Engineer: The target is a DUF952 domain-containing protein from Gammaproteobacteria.

Target sequence: MSYLYRVVPKKDWIEALSRGRVPRCPADSRRDRVHMNELVDVELVANLWFSVEEEPVALEVDVSGLTECLRWEARAEEPYGIWPNLYVEGIPAERVVRVLQLKKDIGNAGTGGFMLGETFNG

Starting minibinder: MTPEEHREAKLMVARIFGGFKQGDLSKEETIERLKELKGKVEDPAFRAPLQYLIKVAEEEPKEETLRVIKEWVIKN

Predicted complex (target, then binder):
């Protein structure tokens, strides 16, 4: 029922398929939890922090079975707000229900930035 | 401006940033896209920051322009 999102390089998703869990980025390891995003923030995150060479994808994660590990927490720095964090060693691959592609915004008035190619079927 | 409209406009700025960063937009194309977005936004509180971003894009090197746009998106 409840979905949260994590933008990762494609290589990290490939690793998750073989190892069963998505590897943490260094920032998540330092804070000992996995930062997540709502759908509306996925394109922003991709454009701000990822390169085309990383081939980022957005993992759609069913967190309904992880509620005991899920905390919505205030940030002490910008961007301020309440953000979801999963207190797990890594996102279990079995909880990823879709892998959303990030496509370049091309065409006559396109920007070349990342856009979600498939944004729903939920 | 509603929160949803603000978010959509900010997302477009982030897309323009991504395209410029990756070399898909030239400096001139980046400026044009920012101006087009400004033309769609009626709220002076959003139009003024967009005008500032346009001015930075017109006057500063690419790296400084990218830094300013990124910081604005993060903070707003």
């Amino acid at each position: 029922m409840s979905y949260l999102y994590r933008v990762v390089p494609k290589k990290d998703w490939i690793e998750a398929l073989s190892r069963g869990r998505v590897p943490r980025c260094p920032a998540d390891s330092r804070r000992d939890r996995v930062h997540m995003n709502e759908l509306v923030d996925v394109e922003l995150v991709a454009n701000l922090w990822f390169s085309v060479e990383e081939e980022p994808v957005a993992l759609e994660v069913d967190v309904s079975g992880l509620t005991e590990c899920l905390r919505w927490e205030a940030r002490a720095e910008e961007p301020y707000g309440i953000w979801p964090n999963l207190y797990v060693e890594g996102i279990p691959a079995e909880r990823v229900v879709r892998v959303l592609q990030l496509k370049k915004d091309i065409g006559n008035a396109g920007t070349g930035g990342f856009m979600l190619g498939e944004t729903f079927n939920g | 401006m509603t929160p949803e409209e603000h978010r959509e406009a900010k997302l477009m700025v982030a897309r323009i940033f991504g395209g410029f960063k990756q070399g898909d937009l030239s400096k001139e194309e980046t400026i044009e896209r920012l101006k087009e977005l400004k033309g769609k936004v009626e709220d002076p509180a959003f139009r003024a920051p967009l005008q500032y971003l346009i001015k930075v894009a017109e006057e500063e090197p690419k790296e400084e322009t990218l830094r300013v746009i990124k910081e604005w998106v993060i903070k707003n």

Analyst: All structures and binding outcomes here are computed predictions, with no measured affinities behind them.

Engineer: The first trial is Q22N, in the binder's first helix. What happens?

Analyst: Predicted affinity is higher. Both glutamine and the shorter asparagine rest against the target's V52, while elsewhere binder R7 loses touch with target V40. The contacts don't explain the gain, but Q22N is carried forward.

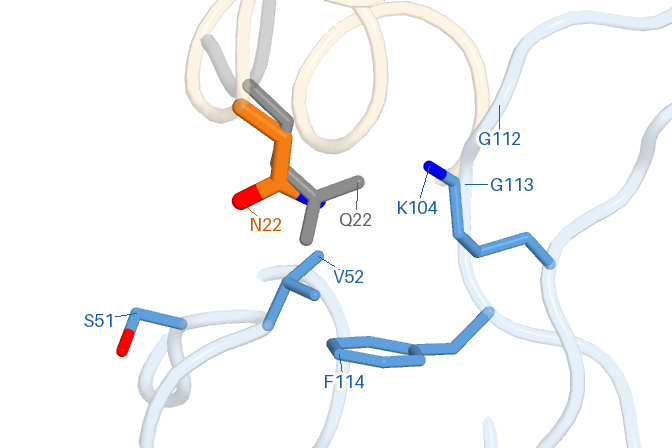
Q22N near the target's V52, K104 and G112, with the old side chain gray, the new one orange and target residues blue. Each close-up shows one of several predicted models, with close polar atoms joined by dashes; the text goes by what most predictions agree on, which may be fewer bonds.

Engineer: What about L25F, in the loop after that helix?

Analyst: It gives much lower predicted affinity. Leucine lies against target T111, and phenylalanine reaches G112 as well. Binder D24 gains a hydrogen bond to the backbone of target G113, but binder R15 leaves target T111 and M115, and binder V73 leaves target L44. The ring may shift how the binder sits, so leucine stays.

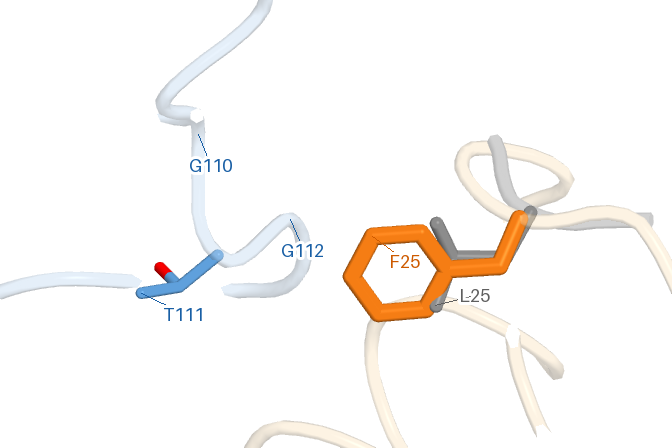
L25F beside the target's G110, T111 and G112.

Engineer: How does I74W, in the fourth helix, compare with the best design so far?

Analyst: Predicted affinity is lower. Isoleucine fits against the target's W49, E78 and P79, whereas tryptophan trades E78 for L48. Extra hydrophobic bulk doesn't pay here, perhaps because a broad, flat ring matches the site less well than a compact, branched side chain.

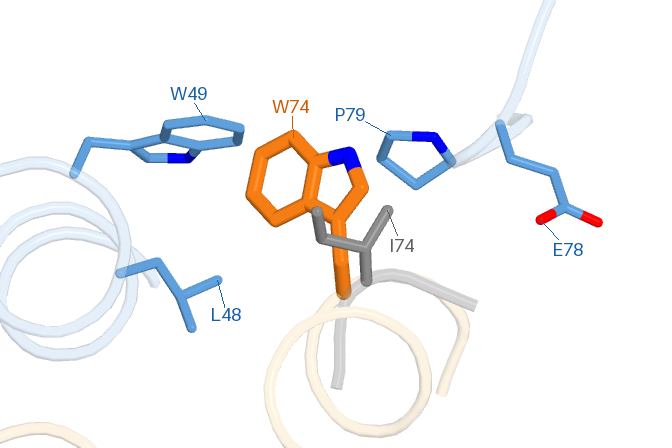
I74W among the target's L48, W49, E78 and P79.

Engineer: Back in the first helix, what does L11N do?

Analyst: Predicted affinity is essentially unchanged. Leucine leans on target E43 and L44, while asparagine only grazes V40 and L44. Binder R7 and A14 pick up contacts with target V40 and L44, respectively, which may compensate. The best design so far still carries only Q22N.

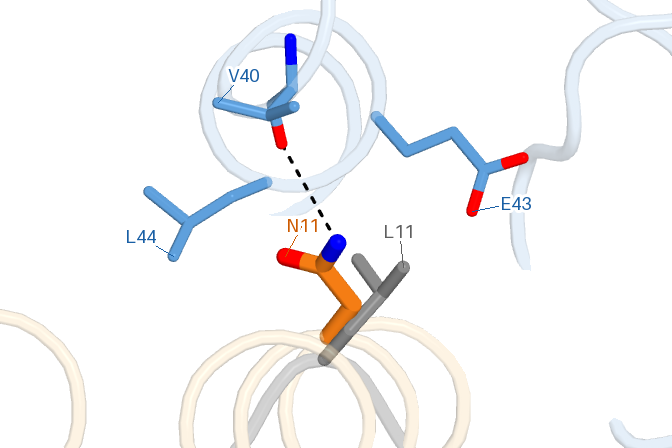
L11N next to the target's V40, E43 and L44.

Engineer: And G18N, further along that helix?

Analyst: That raises predicted affinity. Glycine, with no side chain, hardly meets target N47 and G113. Asparagine hydrogen-bonds to N47 and nestles against N47, G113 and F114. Binder R15 also gains a hydrogen bond to the backbone of target F114, and binder R7 returns to target V40, although binder K21 gives up its bonds to the backbone of target N47 and F50.

Filling the gap with an amide that finds a polar partner probably outweighs that loss. The best design so far is now Q22N+G18N.

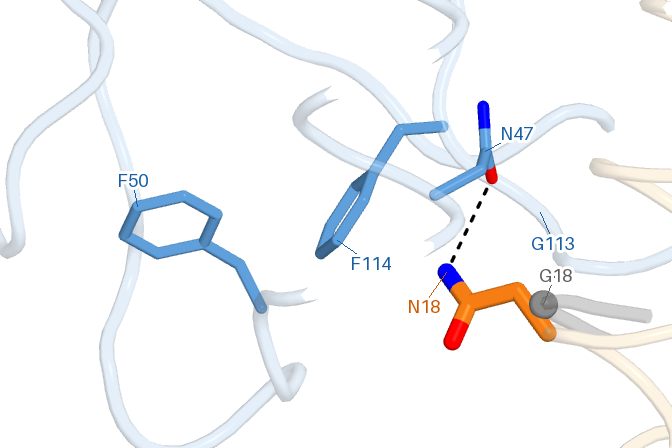
G18N among the target's N47, F50, G113 and F114.

Engineer: What comes of N18F at the same position?

Analyst: Predicted affinity drops sharply. Phenylalanine touches the same target residues plus V52, but cannot make the hydrogen bond to N47. Binder R15 loses its bond to target F114, and binder N22 and D24 come away from target V52 and G112. Binder A14 newly meets target L48, evidently to little benefit. The site seems to suit a modest polar side chain better than either a gap or a large ring, and N18 stays.

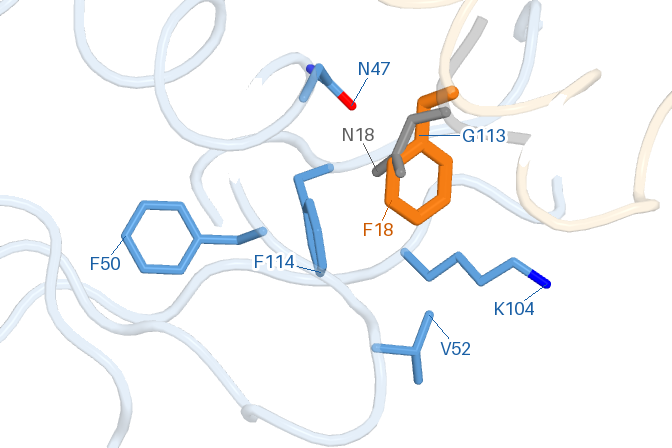
N18F with the target's N47, V52, G113 and F114.

Engineer: How does F17E fare, one residue earlier?

Analyst: It is far lower in predicted affinity. Phenylalanine covers the target's L48, while glutamate merely brushes N47. Binder I74 now reaches L48, but that doesn't rescue the design. Replacing a hydrophobic contact with an unpaired charge beside a leucine is probably costly.

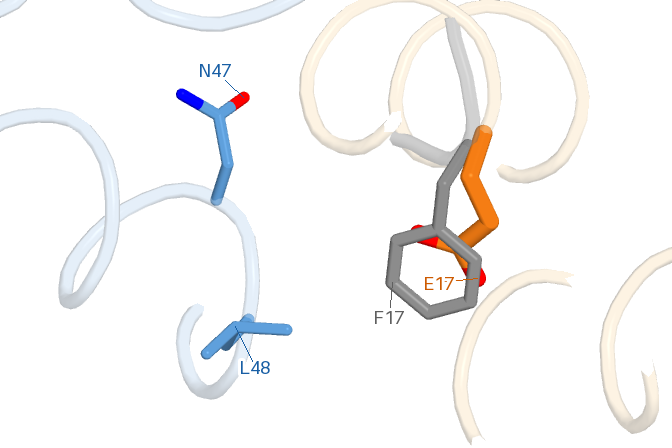
F17E beside the target's N47 and L48.

Engineer: What is the result for A14M, also in the first helix?

Analyst: A large fall in predicted affinity. Alanine sits in light contact with target L44, N47 and L48. With methionine, the complex cannot be placed reliably, so there are no new contacts to read. A plausible inference is that alanine's small size lets the two helices approach closely, leaving no room for methionine.

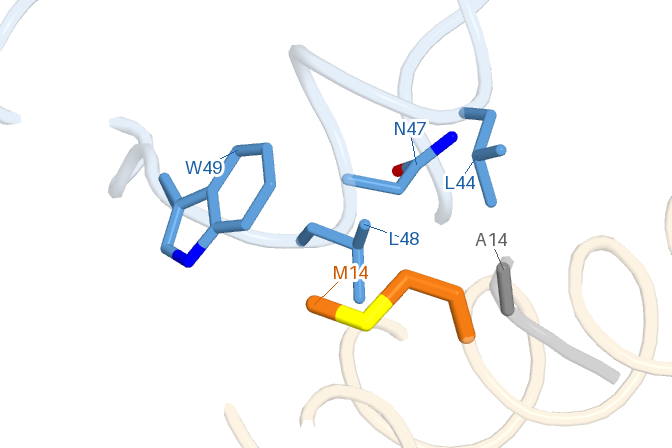
A14M near the target's L44, N47, L48 and W49.

Engineer: And R7S, near the start of the helix?

Analyst: Predicted affinity goes down. Arginine lies against target V40, while serine makes no consistent contact with the target. The hydrocarbon stretch of arginine can cover a nonpolar residue, and serine is probably too short to do that.

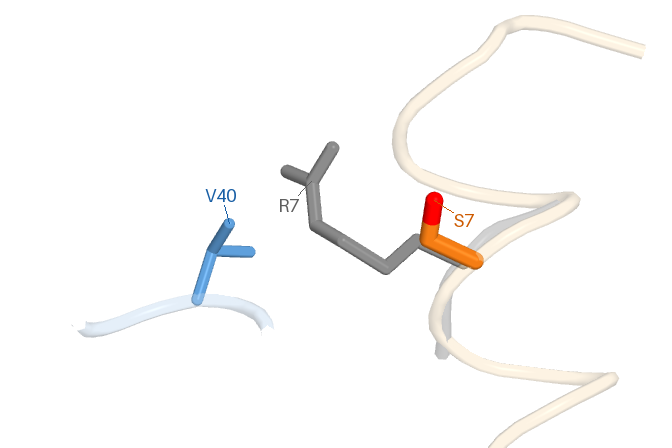
R7S near the target's V40.

Engineer: What happens with F17T?

Analyst: This mutation lowers predicted affinity. The phenylalanine contact with target L48 disappears, and threonine finds no lasting partner on the target. Binder I74 again meets L48, while binder N18 loses contact with target F114. Threonine is uncharged, so charge alone seems unlikely to explain what this position needs; reaching L48 appears to matter too.

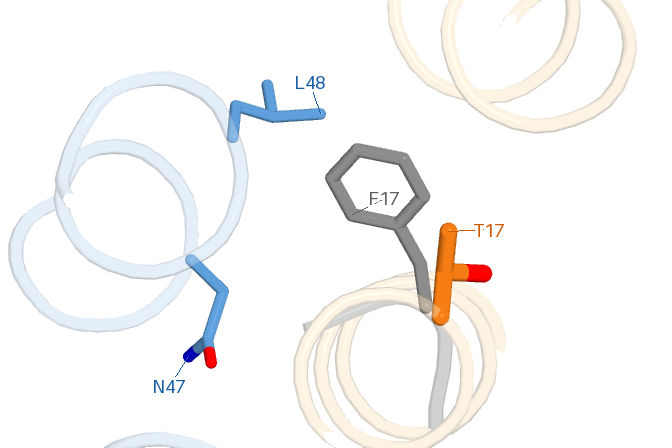
F17T beside the target's N47 and L48.

Engineer: And F17H?

Analyst: Here predicted affinity is lower than for the best design so far. Histidine gives up the contact with target L48 and only skims N47. Its ring is smaller and more polar than phenylalanine's, which suggests that being aromatic is not enough.

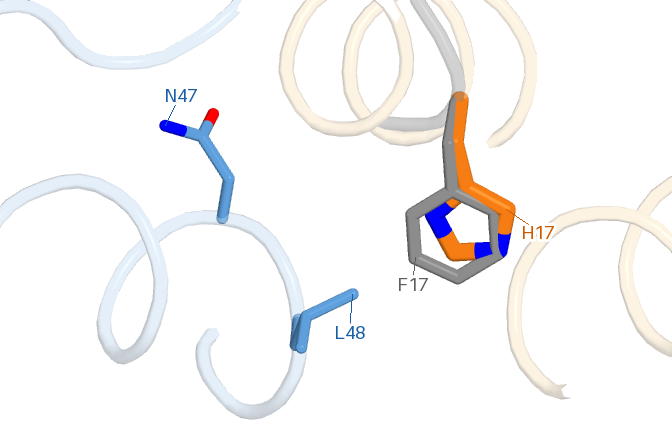
F17H beside the target's N47 and L48.

Engineer: In the fourth helix, what does I74N give?

Analyst: Much lower predicted affinity. Isoleucine's firm contacts with target W49 and E78 become faint ones with L48, W49, E78 and P79. Binder K70 also loses both its packing and its backbone hydrogen bond with target L48, although binder K10 settles against target L44. Taken with I74W, this suggests that position 74 needs a hydrophobic side chain of moderate size.

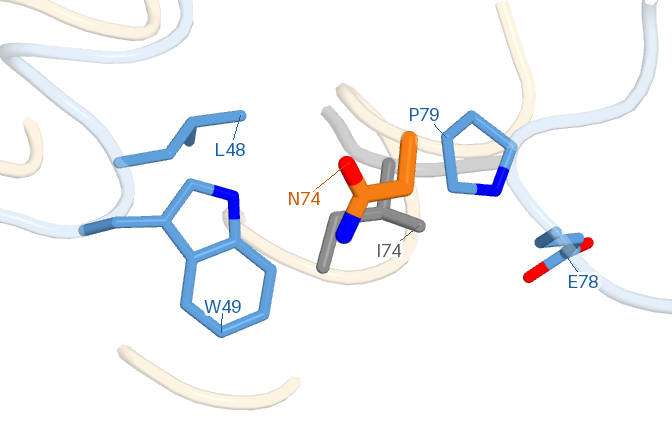
I74N among the target's L48, W49, E78 and P79.

Engineer: What about K10E, in the first helix?

Analyst: Predicted affinity falls steeply. Lysine and glutamate each make only slight contact with target L44, so the local contacts don't explain it. Further along, binder R15 loses its hydrogen bond to the backbone of target F114, which hints at an indirect effect. Lysine is kept.

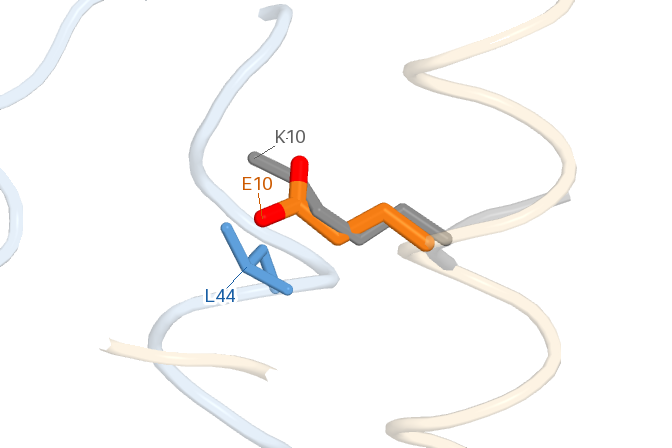
K10E near the target's L44.

Engineer: How does D24S, in the loop after the first helix, turn out?

Analyst: Predicted affinity is higher. Aspartate forms a salt bridge with target K104 and rests on G112. Serine hydrogen-bonds to K104 and keeps the G112 contact. Binder N22 gains a hydrogen bond to the backbone of target G112, while binder N18 loses contact with target F114.

An exposed salt bridge can be worth little, since water competes for both charges, and the smaller serine may let N22 settle against the target's backbone. The best design so far becomes Q22N+G18N+D24S.

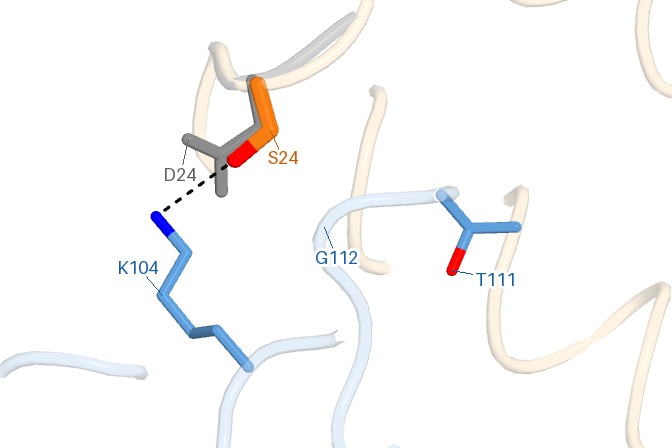
D24S with the target's K104, T111 and G112.

Engineer: What does K10F do to that design?

Analyst: It lowers predicted affinity greatly. Lysine's light touch on target L44 is gone, and phenylalanine holds no stable contact with the target. Binder L11 leaves L44 too, and binder R15 again loses its bond to target F114. Since an acidic and an aromatic replacement both fare badly, lysine may help position the helix, though its own contact doesn't show how.

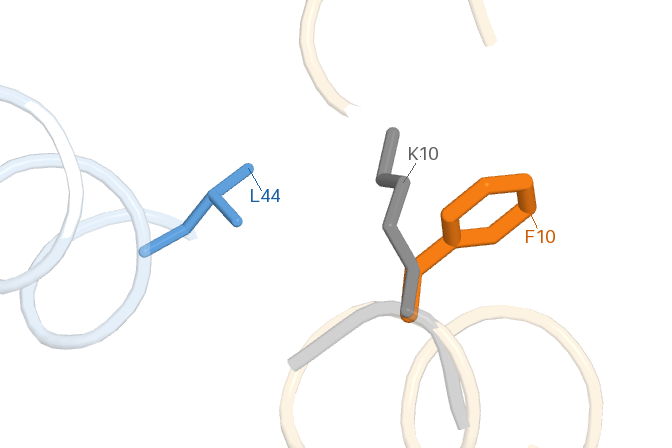
K10F near the target's L44.

Engineer: And F17M?

Analyst: Predicted affinity stays about level. Methionine lies against target L48, as phenylalanine does. Binder I74 also reaches L48, while binder S24 loses contact with target G112. Of the replacements at 17, only methionine keeps the L48 contact and only methionine holds its ground, so nonpolar reach seems to count for more than a ring. With no gain, F17 stays.

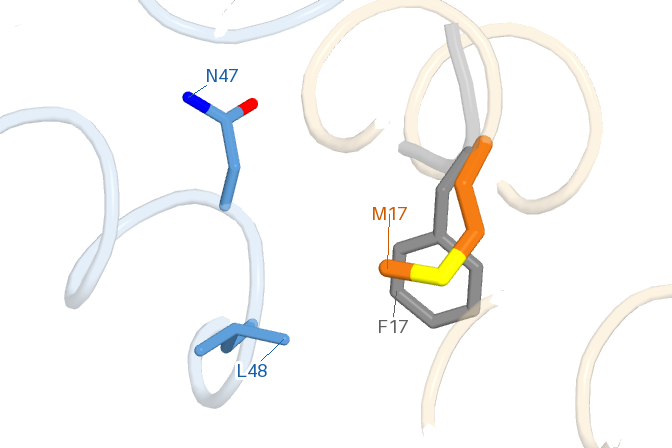
F17M beside the target's N47 and L48.

Engineer: Which design is best overall?

Analyst: Q22N+G18N+D24S, with far higher predicted affinity than the start and a confidently modelled interface.

Final sequence: MTPEEHREAKLMVARIFNGFKNGSLSKEETIERLKELKGKVEDPAFRAPLQYLIKVAEEEPKEETLRVIKEWVIKN

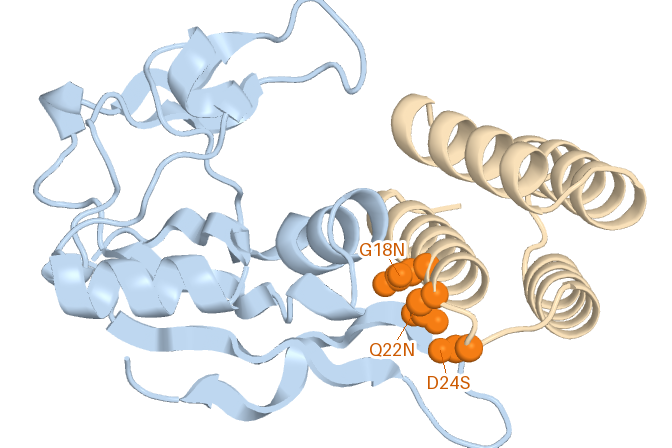
The final complex, with the target pale blue, the binder pale orange and the side chains that differ from the start as orange spheres.

Engineer: So what does this target want from a binder?

Analyst: The predictions favor hydrophobic cover for the target's L48 and W49: phenylalanine or methionine at binder position 17, and isoleucine at 74. Around target N47, K104 and G112, they favor small polar side chains that form hydrogen bonds, namely the binder's N18, N22 and S24.

They also favor keeping alanine at binder position 14, arginine at 7 against target V40, leucine at 25 against target T111, and lysine at 10, whose role is unclear. Position 11 tolerates asparagine. Binder R15 forms a salt bridge with target E43, and binder R33 and K70 hydrogen-bond to the target's backbone, but none of these is mutated, so their worth is untested.

The predictions argue against large rings at binder positions 18, 25 and 74, polar or charged residues at 17, asparagine at 74, methionine at 14, serine at 7, and glutamate or phenylalanine at 10. On this surface, added bulk can touch more of the target and still lower predicted affinity.